# Side-chain replacements in a minibinder against gluconokinase

The starting design was a 71-residue minibinder modelled against gluconokinase from Gammaproteobacteria, with its third strand paired with a target strand and its two helices lying near the surrounding surface. All structures and binding effects described here came from computation rather than experiment.

Target sequence: MTDVPKLLVVMGVSGSGKTTLARQLADQLDFAFMEADEFHSDEARQKMARAEPLDDEMREPWLNSMCQHLTRHQQSTVLAYSGLRRRHRQRFRELGYDTGFIWLHGQFDDIRRRLDNRQGHYMPASLLTSQFRDLEMPKGETDILMLDIHCNPKQLLTRATAAVSLLYRSA

Starting design: MKLKLFVKKVDGFYVGLLPGILFTVADSREEAIESFRRNGFDVEVVEEPFKIVDKALEKLPNREEFELEVE

Folding the sequences together gives this model.
């Protein structure tokens, strides 16, 4: 099947810039844009509003909801999704899409400093630490391209555009 | 133990490839190398024939893992 819809997942921890880049790429490619945070159940949203942790039982319906949407619509899409666990990344490979990943990655201290330097509230170091701990490093997953976020936003978009052409390069 | 890193210029940008593992893109050779080193990959840059990098790029995405066979 030569016209399989494409799924481009922009993944990374909080503060990596995945949502901004995913919107920019979706606009460039004329793909649909999906934001993973919009697919939480009402129950999960209520727990998060109460600052309660989500468990795997609540994360499974979240993941299922995104996968069902993609399966139903079958249109080329850029998804902004944290993608921290290898088994969760695998779910998006099994949907009949031509799936590729852009992993936005940077050093903890760099991300921490950027978050600390923003106007308003700090992100506590413990929250960022837990996300780095949850991140299963993409080794042996050859459909993932890493982009170092140690660059300005224009450079990041230029490199991401090149990454897309490599992920979907014809044989 | 260091990972073998190959870097090739492709269409005005540089691809850094860890065969069978992961790759990155950058706008210079040095930045492709530093992208891996800054992010915790202990790499050794290897001067290998570009044909090996081209074959690895043809295997992406959802393609068979490409093993580096030159010794």
């Amino acid at each position: 099947m030569t016209d399989v819809p494409k799924l481009l997942v922009v993944m990374g921890v909080s503060g990596s810039g995945k949502t901004t880049l995913a919107r920019q790429l979706a606009d460039q490619l004329d793909f649909a844009f999906m934001e993973a945070d919009e697919f939480h159940s009402d129950e999960a949203r209520q727990k998060m509003a109460r600052a309660e942790p989500l468990d795997d039982e609540m994360r499974e319906p979240w993941l299922n909801s995104m996968c069902q949407h993609l399966t139903r619509h079958q249109q080329s899409t850029v998804l902004a999704y944290s993608g921290l666990r290898r088994r969760h990344r695998q779910r998006f490979r099994e949907l009949g899409y031509d799936t590729g990943f852009i992993w936005l990655h940077g050093q903890f201290d760099d991300i921490r400093r950027r978050l600390d330097n923003r106007q308003g509230h700090y992100m506590p170091a413990s929250l960022l630490t837990s996300q780095f701990r949850d991140l299963e490093m993409p080794k042996g997953e050859t459909d993932i391209l890493m982009l170092d976020i140690h660059c300005n936003p224009k450079q990041l978009l230029t490199r991401a555009t090149a990454a897309v052409s490599l992920l979907y390069r014809s044989a | 133990m260091k990972l073998k890193l190959f870097v090739k210029k492709v269409d005005g940008f540089y691809v850094g490839l860890l065969p069978g593992i992961l790759f990155t893109v950058a706008d210079s050779r040095e930045e492709a190398i530093e992208s891996f080193r800054r992010n915790g990959f202990d790499v050794e840059v290897v001067e290998e024939p570009f044909k090996i990098v081209d074959k690895a790029l043809e295997k992406l995405p959802n393609r068979e893992e490409f093993e580096l066979e030159v010794e």

On that third strand, binder Phe23 and Thr24 hydrogen-bonded to the backbone of target Met146, whose neighbours included binder Leu22 and Phe36. Binder Phe13 rested on a target helix, while binder Asp11, Asp27 and Arg38 formed salt bridges with target Arg169, Arg159 and Asp148, respectively. Throughout, residues numbered up to 71 are the binder's, and higher numbers are the target's. The starting design served as the first running best.

## 1. V10E+V25F+P61I

Binder Val25 lay against target Leu145, while Val10 and Pro61 made only glancing contacts. Benchmarked against the running best, the variant ranked far lower for predicted binding. It could not be placed reliably on the target. Phenylalanine may have crowded the paired strand, but its effect was not isolated.

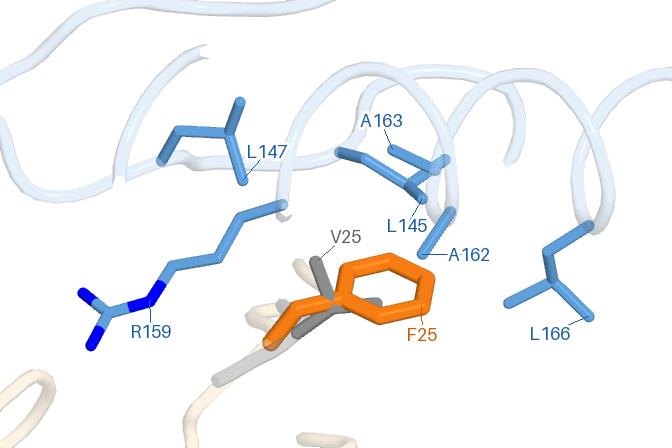
V25F is shown near target Leu145, Ala163 and Leu166, with the old side chain gray, the new one orange and target residues blue. Throughout, dashed lines are the polar contacts of just the one model drawn; the description keeps to bonds found in a majority of the models.

## 2. L22F+A26G+S35L+L60E

Binder Leu22 touched target Trp103 and Met146, Ser35 touched Asp148, and Ala26 and Leu60 were peripheral. Predicted recognition of the target was poorer than in the running best. The bound arrangement was uncertain, leaving no contacts to explain the decline.

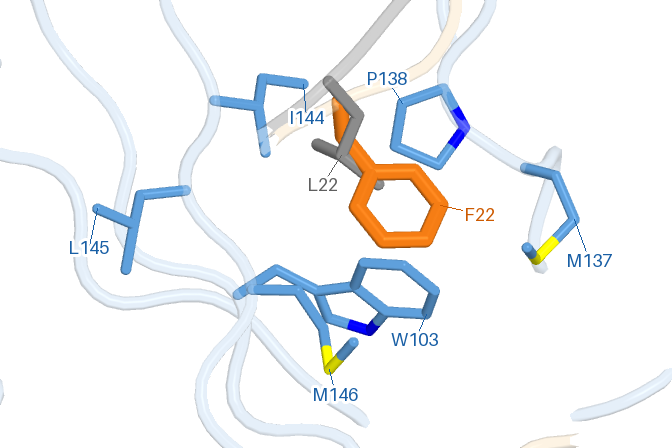
L22F is shown near target Trp103, Met137 and Met146.

## 3. I21S+V25Y+E31Y+P61E

Binder Ile21 met target Lys139 and Val25 met Leu145, whereas Glu31 and Pro61 only grazed the target. These replacements appeared to leave predicted affinity lower than the running best's. No dependable complex emerged, though lost nonpolar contact at 21 or added bulk at 25 could have contributed.

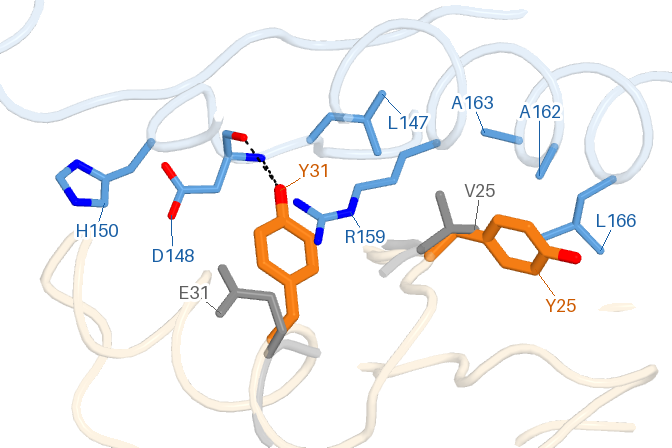
V25Y and E31Y are shown near target Leu147, Arg159 and Ala163.

## 4. A26D+E34K+R38P+L60M

Binder Arg38 engaged target Gln107, Asp148 and His150, and the other three residues made marginal contact. Against the running best, this design ranked far lower for computed binding. Its position on the target was unresolved. Proline cannot form arginine's salt bridge and may also have distorted the first helix.

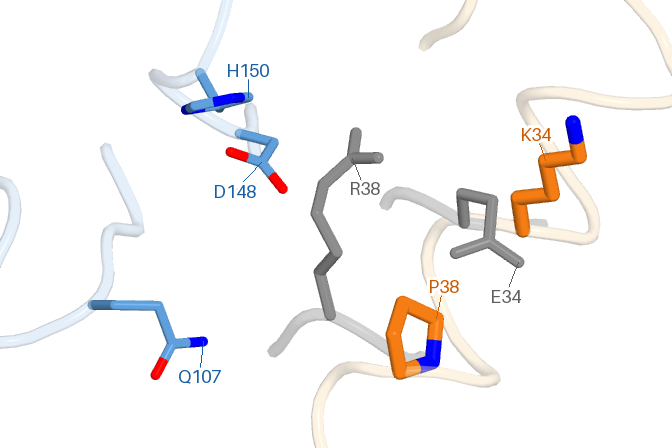
R38P and E34K are shown near target Gln107, Asp148 and His150.

## 5. F13H+F36V

Binder Phe13 covered target Ala162 and Leu166, and Phe36 leaned on Met146. Modelled recognition was poorer than in the running best. His13 retained only Ala162, Val36 made no lasting contact, and binder Leu22 lost Trp103 and Met146. Shrinking residue 36 plausibly loosened the hydrophobic cluster around Met146, although the replacements were not separated.

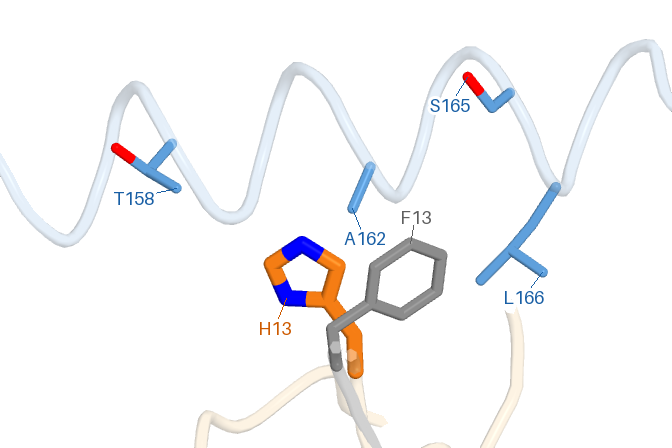
F13H is shown near target Ala162 and Leu166.

## 6. S35A+F41Y+P61R

Binder Ser35 contacted target Asp148, Phe41 contacted Met137, and Pro61 skimmed Asp98, Asp143 and Leu167. The combination appeared to leave predicted affinity higher, and it became the running best.

Ala35 kept its contact, Tyr41 touched the target only lightly, and Arg61 lay against target Arg169 despite their like charges. Binder Leu57 and Leu60 gained contacts with target Leu166 and Leu145, and binder Arg63 formed a salt bridge with Asp98. Removing proline may have let the second helix settle closer, but no single replacement could be credited.

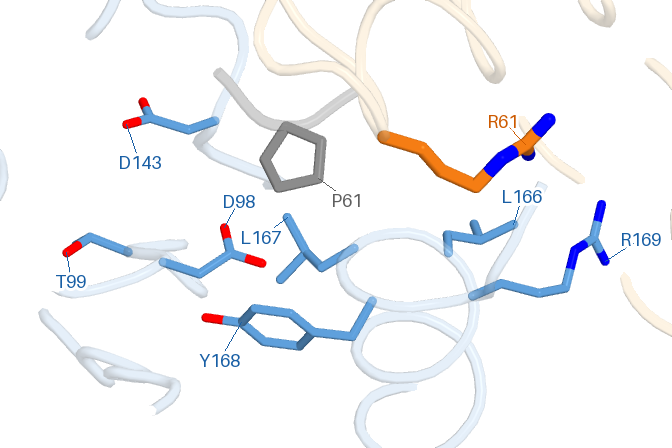
P61R is shown near target Asp98, Leu166, Leu167 and Arg169.

## 7. V15W+A35H

Binder Val15 just reached target Leu166, and Ala35 sat against Asp148. Benchmarked against the new running best, the variant ranked far lower for predicted binding. Trp15 spanned target Leu145, Ala162 and Leu166, and His35 kept Asp148. However, binder Phe13, Thr24 and Val25 lost packing against Leu166, Met146 and Ala163, suggesting that the larger rings displaced their neighbours.

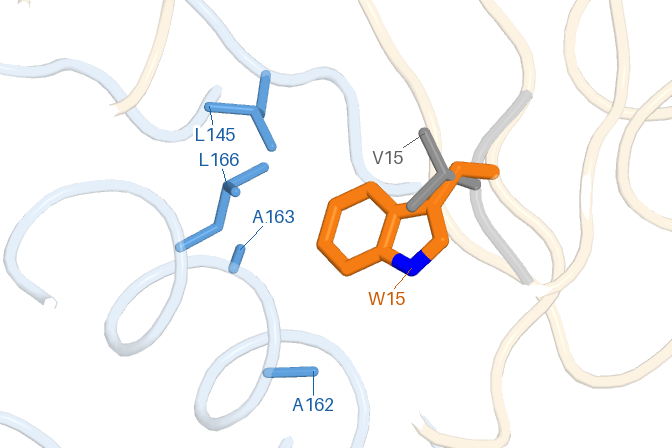
V15W is shown near target Leu145, Ala162 and Leu166.

## 8. G20S+T24R

Binder Gly20 shared a backbone hydrogen bond with target Gly140, and Thr24 both touched Met146 and bonded to its backbone. Predicted recognition was far poorer than in the running best. No reliable placement was found. The loop may have needed glycine's flexibility, or the strand threonine's short, hydroxyl-bearing side chain.

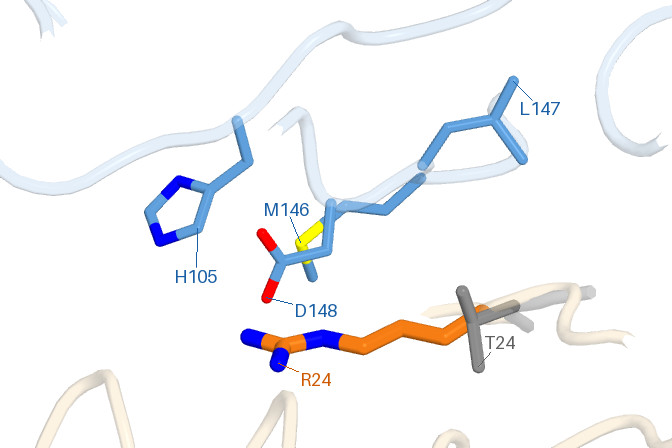
T24R is shown near target His105, Met146 and Asp148.

## 9. R38K+L57K+L60M

Binder Arg38 paired with target Asp148, Leu57 touched Leu166, and Leu60 touched Leu145 and Leu166. The replacements appeared to leave computed affinity far below the running best's. The complex was too uncertain to inspect, but a charged lysine at 57 would probably have suited the nonpolar Leu166 poorly.

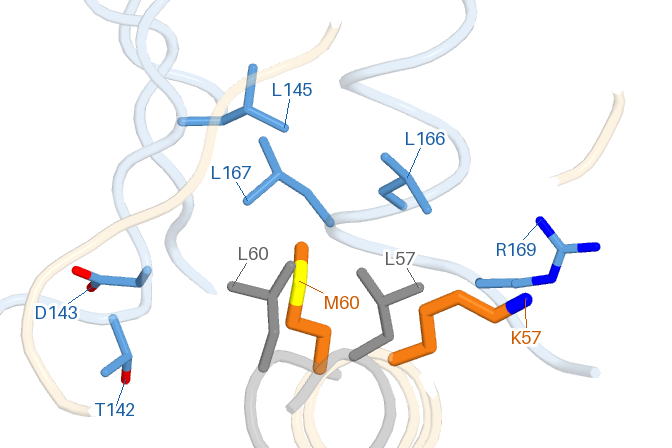
L60M and L57K are shown near target Leu145, Leu166 and Leu167.

## 10. F23L+R38D+L60I

Binder Phe23 and Leu60 both contacted target Leu145, Leu60 also reached Leu166, and Arg38 bridged to Asp148. Compared with the running best, the design ranked far lower for modelled binding. Leu23 preserved the strand contacts, Ile60 shifted to target Thr142 and Leu167, and Asp38 kept the backbone bond to Gln107 but sat near Asp148. Exchanging a salt bridge for repulsion was a likely cost.

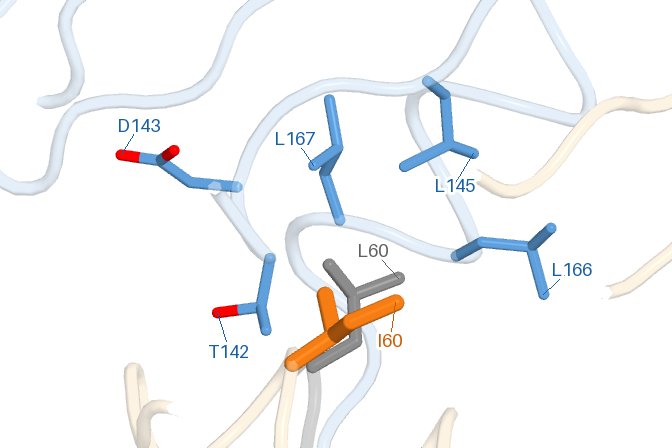
L60I is shown near target Thr142, Leu145, Leu166 and Leu167.

## 11. I21N+T24Y+A35Y

Binder Ile21, Thr24 and Ala35 contacted target Lys139, Met146 and Asp148, respectively. In this variant, predicted recognition was far poorer than in the running best. Asn21 moved to target Thr142, both tyrosines spread over Met146 and Asp148, and Tyr35 bonded to His105. Yet Thr24's hydrogen bond was gone, and binder Arg38 lost Gln107 and His150, so the added bulk seemingly disrupted more useful interactions.

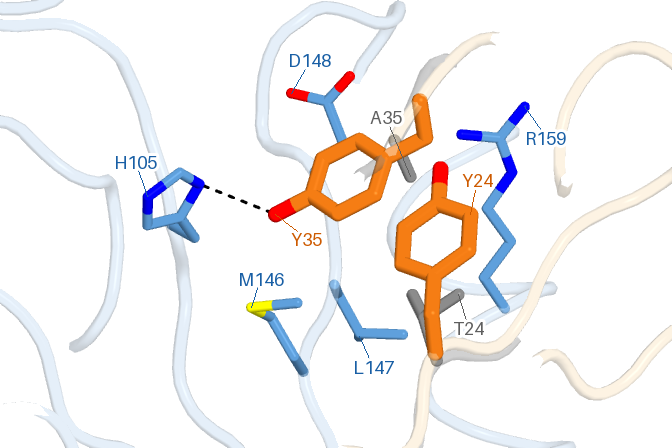
T24Y and A35Y are shown near target His105, Met146 and Asp148.

## 12. R38K+L57I

Binder Arg38 engaged target Gln107, Asp148 and His150, while Leu57 rested on Leu166. The pair appeared to leave predicted affinity lower than the running best's. Ile57 kept Leu166, and Lys38 kept the backbone bond and salt bridge but lost His150. Binder Ala35 also parted from Asp148, and Asp11 from Arg169. Arginine's flat guanidinium group may have supplied packing that charge alone could not.

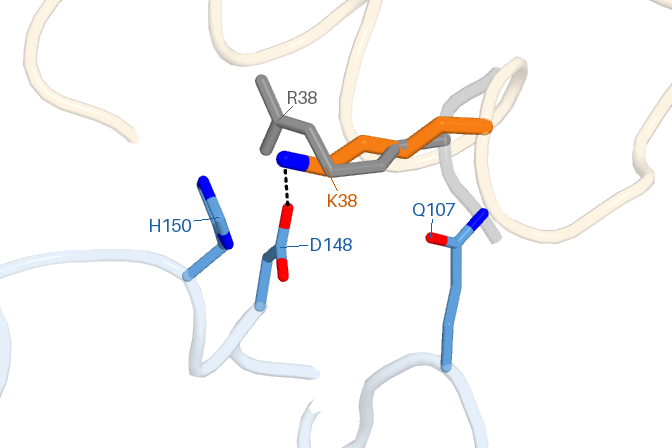
R38K is shown near target Gln107, Asp148 and His150.

## 13. V25Y+E31W

Binder Val25 nestled against target Ala163, and Glu31 brushed Arg159. Benchmarked against the running best, the variant ranked far lower for predicted binding. Like the earlier designs with an aromatic residue at 25, it had no well-defined bound position. This suggested limited room beside the target helix, although position 25 was never changed alone.

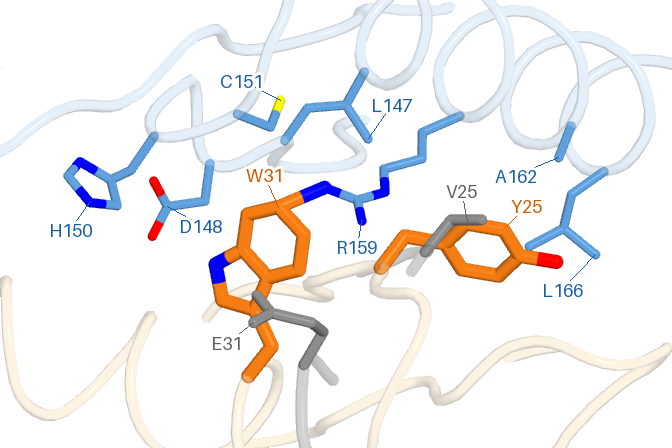
V25Y and E31W are shown near target Leu147, Arg159 and Ala162.

## 14. L57I+L60M

Binder Leu57 and Leu60 shared target Leu166, with Leu60 also touching Leu145. Modelled recognition improved over the running best, and both replacements were carried forward.

Ile57 held Leu166, while Met60 kept leucine's partners and added target Thr142 and Leu167. Binder Val15 closed on Leu166 and Arg61 bonded to the backbone of Ser165 and Leu166, though Asp11 lost its salt bridge. Much of this rearrangement had accompanied L57I in design 12, so methionine's flexible reach, with Arg38 intact, plausibly made the difference. The poor results with L60M in designs 4 and 9 probably reflected its companions.

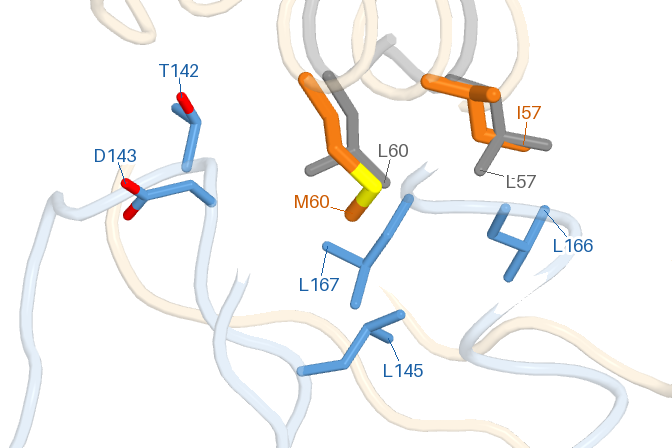
L60M and L57I are shown near target Thr142, Leu145, Leu166 and Leu167.

## 15. F13H+I21P+F23L+F50L

Binder Phe13 touched target Ala162 and Leu166, Ile21 touched Lys139 and shared a backbone bond with Gly140, and Phe23 engaged Leu145 and Met146. Phe50 had no consistent target contact. The replacements appeared to leave predicted affinity higher, making this design the running best.

His13 kept Ala162, Pro21 met Thr142, Leu23 maintained the strand pairing, and Leu50 stayed off the interface. Binder Val25 gained Ala162 and Leu166. Smaller neighbours may have let it sit closer, and proline may have stiffened the loop, but neither effect was isolated. The presence of His13 here pointed to F36V as the likelier liability in design 5.

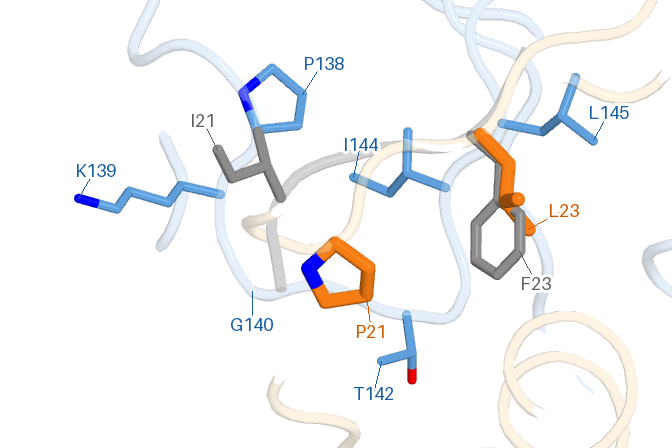
F23L and I21P are shown near target Lys139, Gly140, Thr142 and Leu145.

## 16. P21T+D27Y+M60F+R61H

Binder Pro21 touched target Thr142, Asp27 paired with Arg159, Met60 lay among Thr142, Leu145 and Leu167, and Arg61 bonded to the Ser165 and Leu166 backbone. Against the running best, the variant ranked far lower for computed binding.

Thr21 made only faint contacts, Tyr27 touched Arg159 without a salt bridge, and His61 shifted toward target Tyr168 and Arg169. Phe60 spread more widely, but binder Val25 lost Ala162, Ala163 and Leu166. The new aromatic contacts apparently failed to offset these losses.

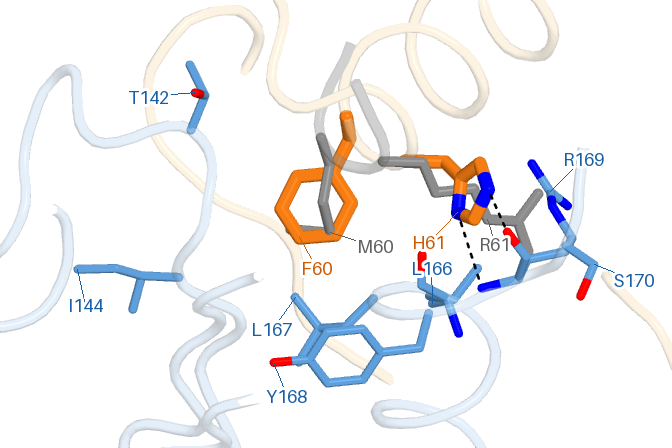
M60F and R61H are shown near target Thr142, Leu166, Tyr168 and Arg169.

## 17. D27E+E31Q+F66H

Binder Asp27 and Glu31 both formed salt bridges with target Arg159, and Phe66 grazed Thr142. Predicted recognition was about equal to that of the running best, which was retained. Glu27 preserved its bridge, while Gln31 and His66 made only light contact. One acidic partner for Arg159 may have sufficed.

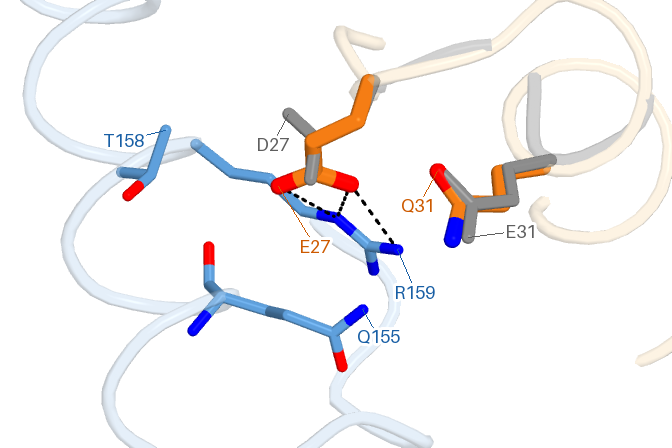
D27E and E31Q are shown near target Gln155, Thr158 and Arg159.

## The resulting design and the target's preferences

Design 15 was the best overall and ranked far above the starting design for predicted binding, with a confidently modelled interface. It carried F13H+I21P+F23L+S35A+F41Y+F50L+L57I+L60M+P61R.

Final design: MKLKLFVKKVDGHYVGLLPGPLLTVADSREEAIEAFRRNGYDVEVVEEPLKIVDKAIEKMRNREEFELEVE

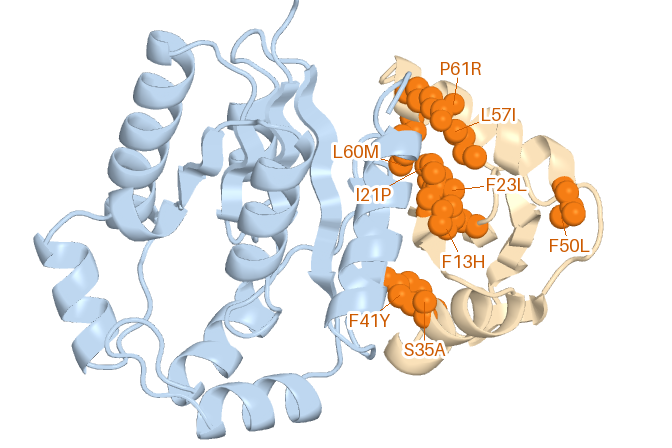
The whole final complex is shown with the target pale blue, the binder pale orange and side chains that differ from the start as orange spheres.

The predictions favored a binder strand paired with target Met146, with leucine at 22, leucine or phenylalanine at 23, hydrogen-bonding threonine at 24 and compact valine at 25. Binder Gly20 secured the preceding loop, and Phe36 added hydrophobic cover for Met146. The nonpolar patch of target Leu145, Leu166 and Leu167 was best served by moderately sized hydrophobic side chains, namely binder Val15, Ile57 and Met60.

Around this core, the predictions favored a small residue at 35 and arginine at 38 facing target Asp148, an acid at 27 facing Arg159, and arginines at 61 and 63 reaching the target backbone and Asp98. Because replacements always came in groups, the liabilities were inferred. The predictions argued against aromatic bulk at binder positions 15, 24, 25 and 35, charged side chains at 24, 57 and 60, shrinking Phe36, and replacing Arg38, even with lysine.